Side-chain replacements in a minibinder for an ABM domain protein

A tryptophan, the only one in the binding site, sits on a helix of the target, an ABM domain-containing protein from Bacillales. The site also takes in strands and loops, and the binder is a 78-residue minibinder with three helices. Every structure and binding verdict here comes from computation rather than measurement.

Target sequence: MFVITNTLKVEKGNEEKVLARFERLGGIEETPGFILLNVLKTRGTKEYDEFTIFSKWESKEAHDQWTKTESFRQSHRGERSEYVLDFGIAFYDVVAEKAGTGKSPQDAI

Starting binder: SIEEEFDEYDPIMAMLMFFGPGFMTEEERREFYRELEDLLKRVGDPNSPEAKYIRRMLRMLKRLIERVKEEEEAEAQQ

The two are predicted to dock like this:
Amino acid sequence: MFVITNTLKVEKGNEEKVLARFERLGGIEETPGFILLNVLKTRGTKEYDEFTIFSKWESKEAHDQWTKTESFRQSHRGERSEYVLDFGIAFYDVVAEKAGTGKSPQDAI
Amino acid sequence: SIEEEFDEYDPIMAMLMFFGPGFMTEEERREFYRELEDLLKRVGDPNSPEAKYIRRMLRMLKRLIERVKEEEEAEAQQ
């Protein structure tokens, strides 16, 4: 399994615009080899908002094939992203995993 | 206009920066970088909002191109 993270530093007050771009990813959940996507907001930042887009794929090839789709091309249309101050990207192999079974913390007490 | 021309290219760059590198080859990414450099030269006022935005985009693109190149080189050695 393969993971990409995209970290964005964004001018304060633009969270709605960041989330709206993710809503335009309609159809990604049906993409072959797509597993999940999370949009993470870093807690405690003061000068900017920071988001990490965590996406998990069965393979790097599955991700790369998604980027060649018409759905991906349509998702990159839009207004300028002038509110983006900086970004980072990282690539990961998943070498170990544990998944939750859905037990509620209240049930455990 | 330069602004209209830039708007046609900017959505591509937002997607590359936002969703990662699989859309373009290394040479296509470098060509896009050069096109933005040329666009910046055609913006008359270097202190305009357009010029500042293009320079910010160029900095982010340069880091993206280098990071993706590193990943592609590591994969090719496997």

At the start, the binder's first helix meets target Trp66 and Arg80, the following loop reaches target Thr67, and the third helix runs along the target strand from Leu85 to Phe91. Every replacement is in the binder. Each mutant is made from, and compared with, the working design, meaning the best so far.

Would Glu3Leu+Val68Leu be a gain or a loss for binding? Neither is predicted. In the first helix, Leu3 gives up a glancing contact with target Arg80. In the third, the longer Leu68 rests against target Phe91, which valine only brushes, but binder Pro21 leaves that ring. These changes may cancel, and the starting design stays.

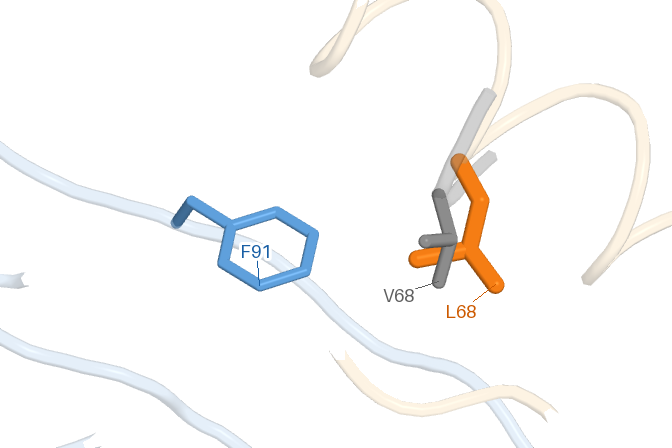
Val68Leu beside target Phe91, with the old side chain gray, the new one orange and the target blue. Only one of the repeated predictions is pictured each time, with dashes for its possible hydrogen bonds; the text follows the consensus of the predictions, so the two can differ.

What does Glu71Arg+Glu75Lys do to binding? It weakens predicted binding. Late in the third helix, binder Glu71 lies against target Phe91, and binder Glu75 forms a salt bridge with target Lys60. Positive charges here might repel that lysine, but the mutant cannot be placed reliably, so the cause is uncertain.

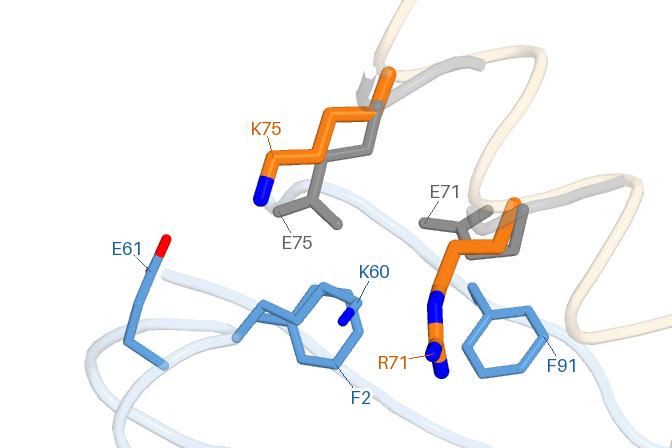
Glu71Arg+Glu75Lys laid onto the earlier design's pose, near target Lys60, Glu61 and Phe91.

True or false: would Ile12Thr+Arg56Leu outperform the working design? False, the two are predicted to tie. First-helix position 12 has no lasting contact either way. In the third helix, Leu56 cannot make arginine's hydrogen bonds to the backbone of target Glu82 and Val84, though a new salt bridge from binder Arg59 to target Asp86 may help compensate.

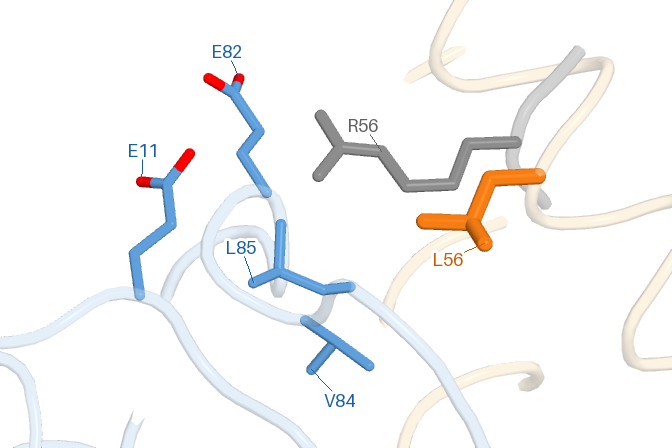
Arg56Leu with target Glu82, Val84 and Leu85.

Can you say what Arg63Lys does to the interaction? Nothing notable; the modelled interaction holds. Lysine keeps this third-helix position's salt bridge with target Asp86 and adds a hydrogen bond to the backbone of target Phe87. Either positive side chain seems to serve, and arginine stays.

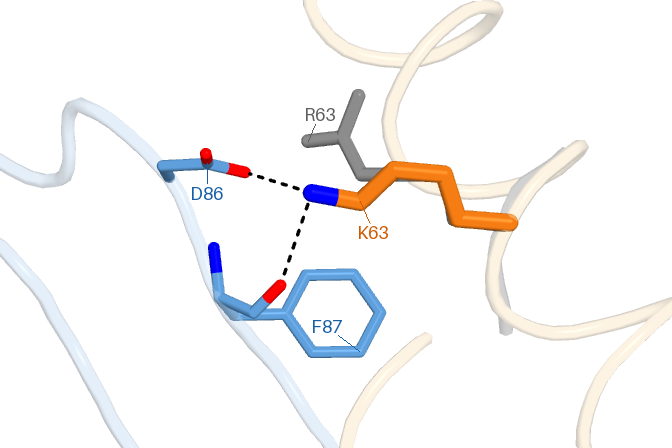
Arg63Lys with target Asp86 and Phe87.

Would Phe18Asn be a gain or a loss for binding? Neither one, by prediction. At this stage Phe18, in the binder's first helix, has no settled partner. Asparagine hydrogen-bonds to target Arg21 and, through its backbone, to target Asn6. These bonds may only repay the cost of taking polar groups out of water.

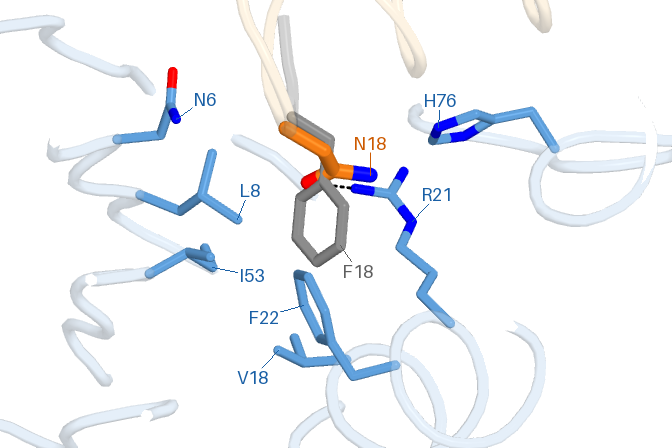
Phe18Asn among target Asn6, Leu8, Arg21 and Phe22.

What does Phe18His+Tyr53Asp do to binding? It is expected to weaken it. Binder Tyr53, in the third helix, lies against target Arg80 and Glu82. Aspartate removes that broad ring and could be repelled by the glutamate. With no dependable model of the complex, however, His18 may equally be responsible.

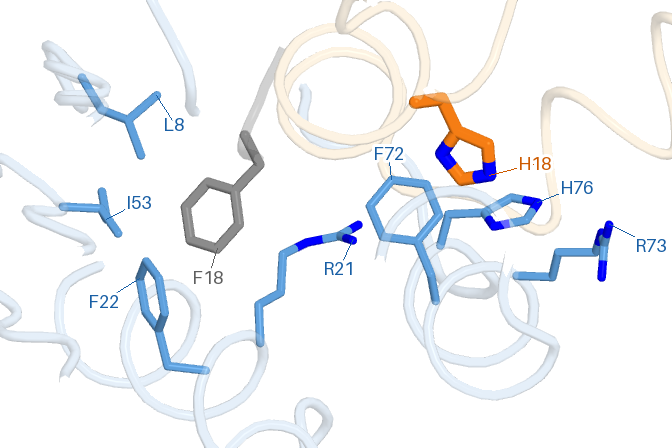
Phe18His laid onto the earlier design's pose, near target Leu8, Arg21 and Phe22.

True or false: would Phe23Met+Glu71Ile bind better than the working design? False, the prediction is a tie. In the binder's loop, Met23 still touches target Thr67 but loses the backbone hydrogen bond to it, along with packing on target Phe72 and Arg73. Binder Ile71 meets target Phe91 as glutamate does, while binder Glu75 loses target Lys60. The contacts do not explain why these losses are tolerated.

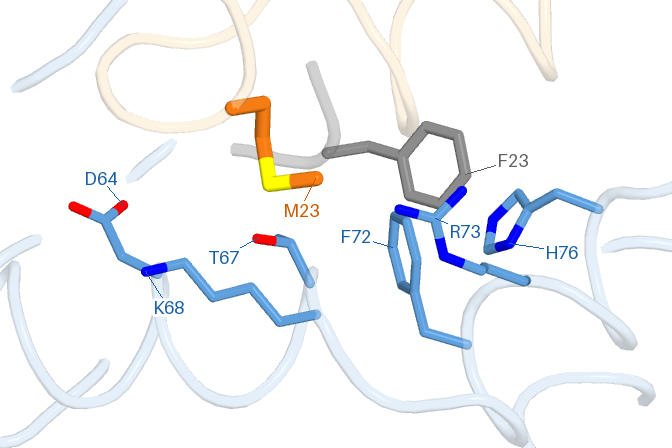
Phe23Met with target Thr67, Phe72 and Arg73.

Can you say what Glu71Phe does to the interaction? It greatly tightens the predicted interaction, and this mutant becomes the working design. Where glutamate lies against target Phe91 alone, the new ring also reaches target Lys60. An aromatic face plausibly suits both the neighboring ring and lysine's hydrocarbon stem. Elsewhere, binder Met17 gains a backbone hydrogen bond to target Asn6, and binder Pro21 settles on target Ile89. The gain comes despite losing the salt bridge between binder Glu75 and target Lys60.

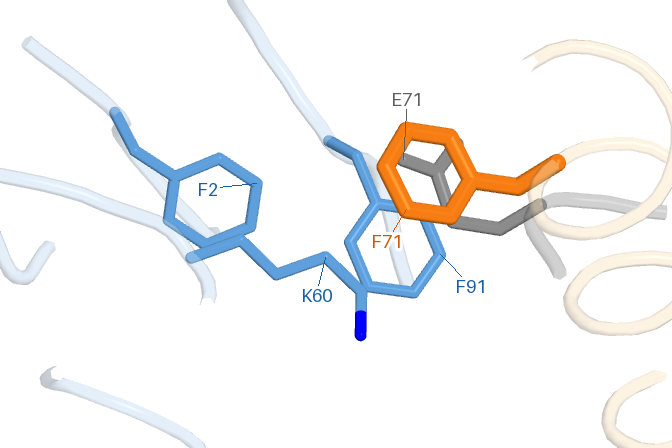
Glu71Phe with target Phe2, Lys60 and Phe91.

Would Leu16Phe be a gain or a loss for binding? A large predicted loss. Leu16, in the first helix, makes a backbone hydrogen bond to target Asn6. Phenylalanine instead presses against target Asn6 and Leu8, the binder shifts, and its Met17 also loses its bond to that asparagine. The bulkier ring appears to disrupt the backbone's fit.

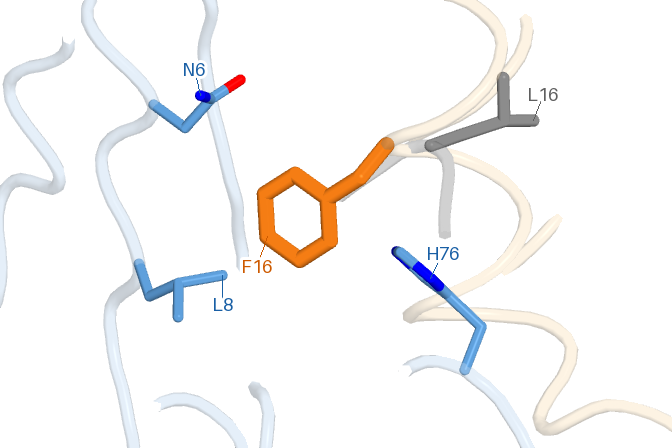
Leu16Phe with target Asn6, Leu8 and His76.

What does Gly20Asp+Phe23Leu do to binding? It sharply weakens predicted binding. In the binder's loop, Gly20 grazes target Ile4, Asn6, His63 and Ile89, while Phe23 rests on target Thr67 and Phe72. Aspartate may bring charge and bulk where there is little room, but no reliable arrangement emerges, and the two replacements cannot be separated.

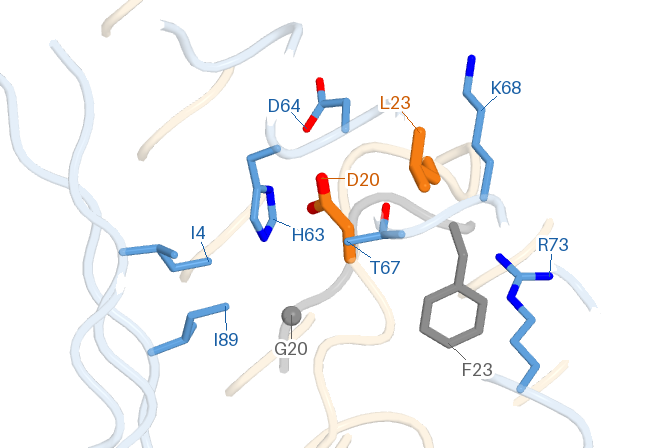
Gly20Asp+Phe23Leu with target Ile4, His63, Thr67 and Ile89.

True or false: would Pro11Glu+Tyr33His outperform the working design? True, it is predicted to bind better, and both replacements carry forward. Binder Pro11 only skims target His76, and glutamate skims both that residue and target Arg77. Position 33, in the second helix, has no regular target contact either way. Removing proline may steady the first helix, and a negative charge may suit the nearby arginine, but such faint contacts do not settle which replacement helps.

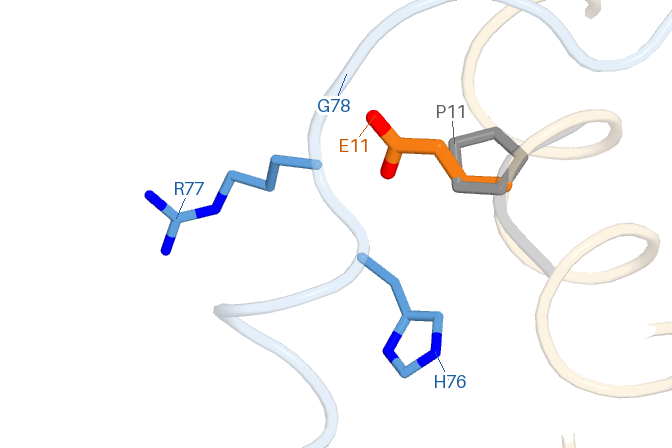
Pro11Glu with target His76, Arg77 and Gly78.

Can you say what Phe18Gly+Phe71Pro does to the interaction? It loosens the modelled interaction severely, leaving no trustworthy placement. In the current working design, binder Phe18 nestles among target Leu8, Val18, Arg21, Phe22, Tyr83 and Val84, and binder Phe71 covers target Lys60 and Phe91. Both rings disappear, and glycine and proline both tend to destabilize helices, so packing and folding could each suffer.

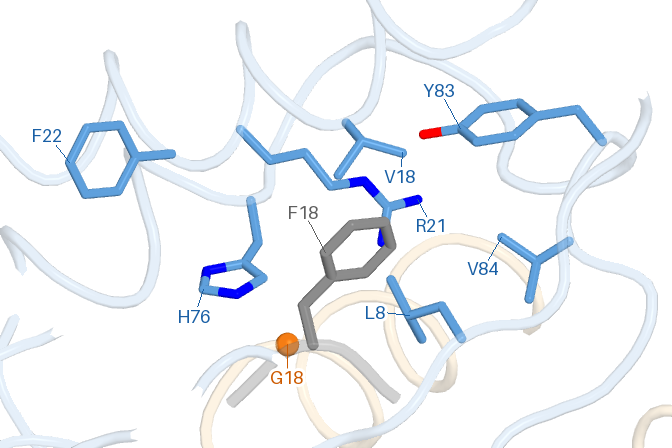
Phe18Gly among target Leu8, Val18, Arg21, Phe22, Tyr83 and Val84.

Would Met17Trp+Met60Trp be a gain or a loss for binding? A large loss is predicted. Both methionines touch target Phe87, from the first and third helices. Binder Trp17 extends its reach to target Leu8 and Ser81, and binder Trp60 spreads from target Val84 to Phe87. Yet binder Asp10 loses its hydrogen bond to target Ser81, and binder Met13 leaves target Phe87. The large rings may gain contact by displacing well-fitted neighbors.

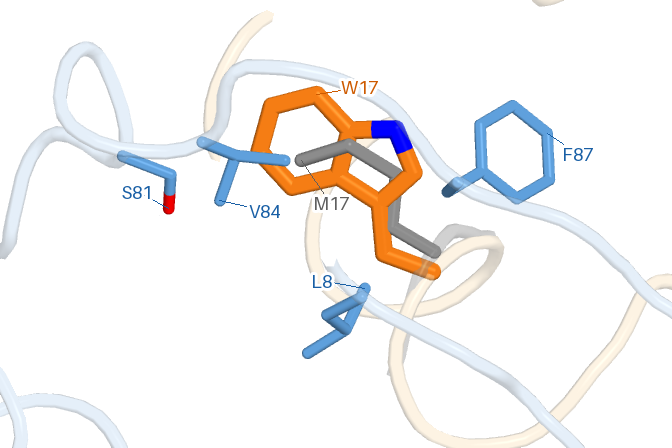
Met17Trp with target Leu8, Ser81, Val84 and Phe87.

What does Glu50Asp do to binding? Nothing notable; predicted binding holds steady. Glu50, in the third helix, has no persistent partner. Aspartate forms a salt bridge with target Arg80 but also sits near the negative target Glu82, so attraction and repulsion may balance. Glutamate stays.

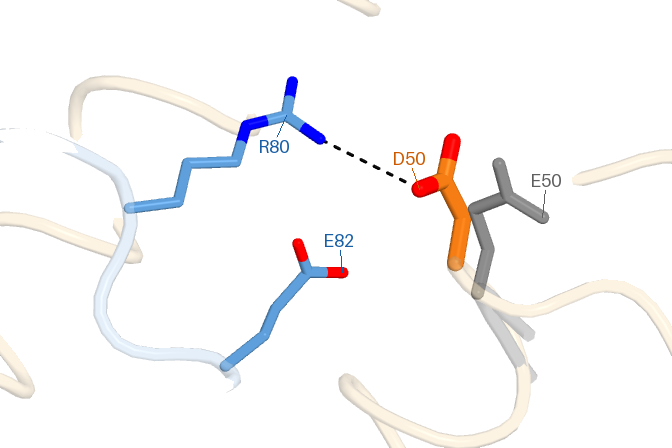
Glu50Asp with target Arg80 and Glu82.

True or false: would Met13Ile+Ala14Asp outperform the working design? False, it is expected to bind far worse. In the first helix, Ile13 loses methionine's contact with target Phe87. Binder Asp14 makes a salt bridge with target Arg21 and a hydrogen bond with target Ser81, both of which alanine hardly reaches. Binder Phe18 and Leu64 also lose some packing, which suggests that the new polar bonds cannot make up for a poorer nonpolar fit.

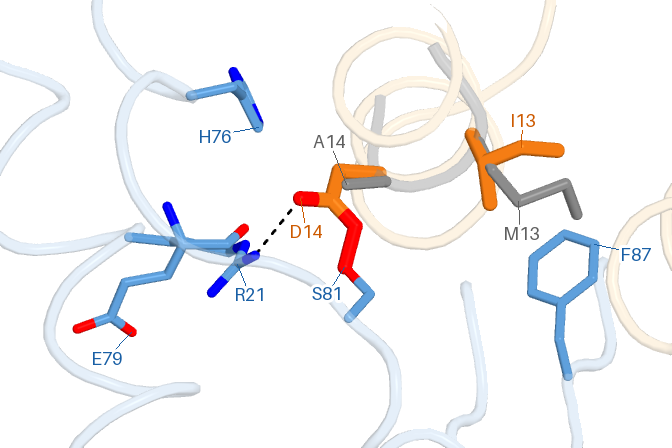
Met13Ile+Ala14Asp with target Arg21, His76, Ser81 and Phe87.

Can you say what Met13Leu+Phe23Leu does to the interaction? It greatly loosens the computed interaction. Binder Leu13 also fails to hold target Phe87, while binder Leu23 keeps target Thr67 but loses target Phe72. Methionine's long, unbranched chain may reach where branched ones cannot, although neither mutant changes position 13 alone.

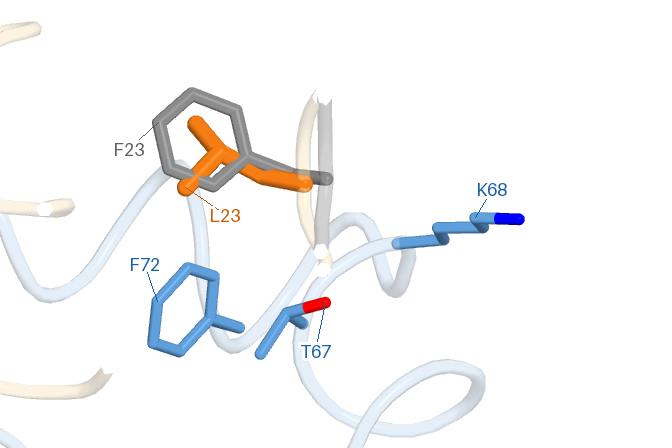
Phe23Leu with target Thr67, Lys68 and Phe72.

Would Phe19Tyr+Arg63Phe be a gain or a loss for binding? Neither, in the prediction. At the end of the first helix, Tyr19 keeps the ring's place against target Phe22, Leu25 and Trp66 and adds a hydrogen bond to the backbone of target Arg21. Binder Phe63 trades the salt bridge with target Asp86 for contact with target Phe87, perhaps standing in for binder Met13, which leaves it. The working design is unchanged.

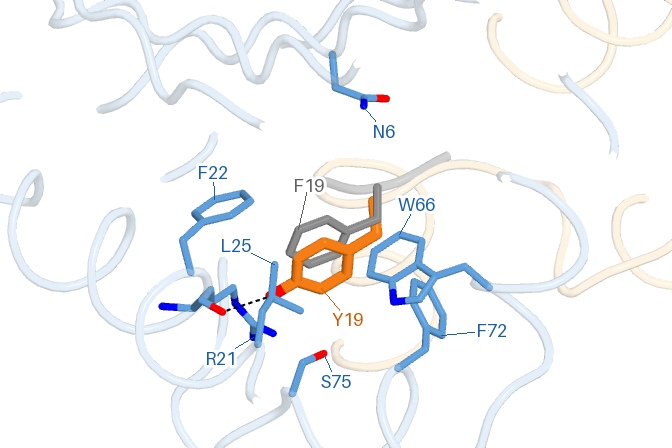
Phe19Tyr with target Arg21, Phe22, Leu25 and Trp66.

What does Met15Phe+Met17Ser do to binding? It strengthens predicted binding, and both first-helix replacements join the working design. Binder Met15 lies against target Phe72 and His76, whereas the new ring meets target Thr67, Glu70, Ser71 and Gln74. Binder Ser17 gives up target Val84, keeps target Phe87 and makes a backbone hydrogen bond to target Asn6. Binder Glu11 now bonds to the backbone of target His76 and Arg77. Redistributing bulk may seat the helix better, but the credit belongs to the pair.

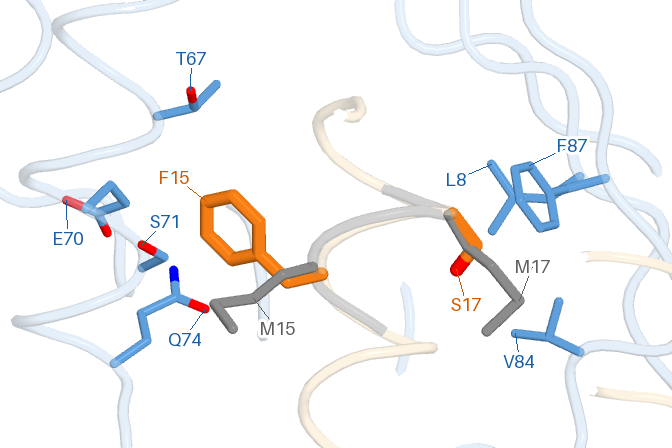
Met15Phe+Met17Ser with target Thr67, Glu70, Ser71, Gln74, Val84 and Phe87.

True or false: would Gly20Ala+Arg63Lys outperform the working design? False, its predicted binding is far weaker. Binder Gly20 lies close to target Ile4 and Asn6, but alanine meets target Thr67 and Phe72 instead. Binder Phe15 loses target Thr67, and binder Glu11 loses its bonds to the target backbone. Lys63 keeps the bridge to target Asp86 and is neutral alone in the starting design, so the added methyl group in the loop is the likelier cause.

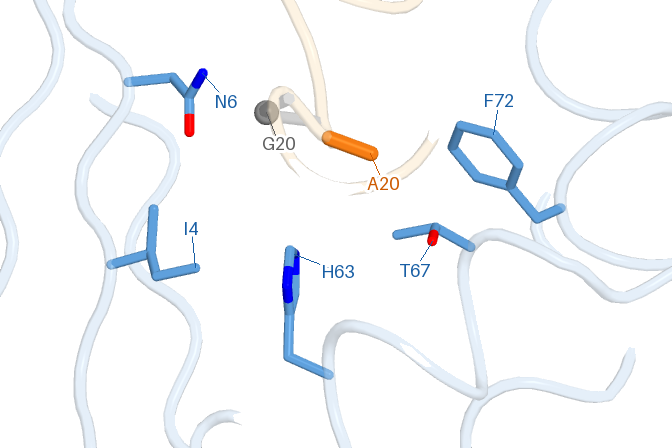
Gly20Ala with target Ile4, Asn6, His63, Thr67 and Phe72.

The best design overall carries Pro11Glu+Met15Phe+Met17Ser+Tyr33His+Glu71Phe and is predicted to bind far better than the start.

Final binder: SIEEEFDEYDEIMAFLSFFGPGFMTEEERREFHRELEDLLKRVGDPNSPEAKYIRRMLRMLKRLIERVKEFEEAEAQQ

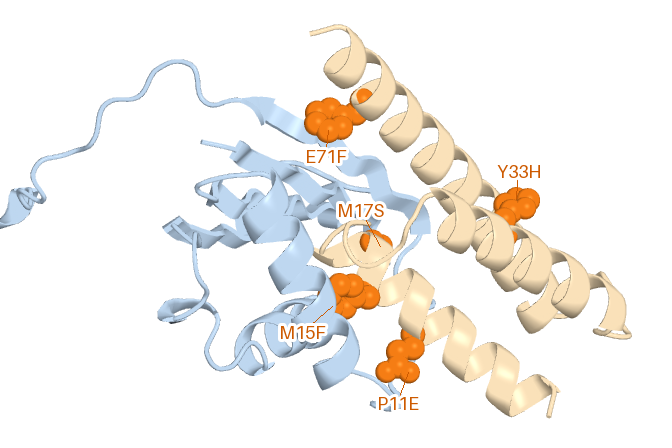
The whole final complex, with the target pale blue, the binder pale orange and the side chains that differ from the start as orange spheres.

The predictions favor a binder that lays nonpolar side chains along the target's strand. The clearest preference is phenylalanine at binder position 71, against target Lys60 and Phe91. Binder Met13, Met60 and Leu64 gather around target Phe87. Aromatic rings at binder positions 18 and 19 occupy the patch around target Phe22 and Trp66, with tyrosine tolerated at 19, while binder Phe15 and Phe23 flank target Thr67. Phe15 is favored together with a small serine at binder position 17.

The favored polar contacts join the backbone of binder Leu16 and Ser17 to target Asn6, and the acidic binder residues Asp7, Asp10 and Glu11 to the target loop from His76 to Ser81. Binder positions 50, 56 and 63 appear more forgiving. The predictions support keeping glycine at binder position 20 and avoiding phenylalanine at 16. On the less certain evidence of paired replacements, they also disfavor branched side chains at 13, tryptophans at 17 and 60, positive charges at 71 and 75, and helix breakers at 18 and 71. An added salt bridge or hydrogen bond does not by itself promise stronger predicted binding.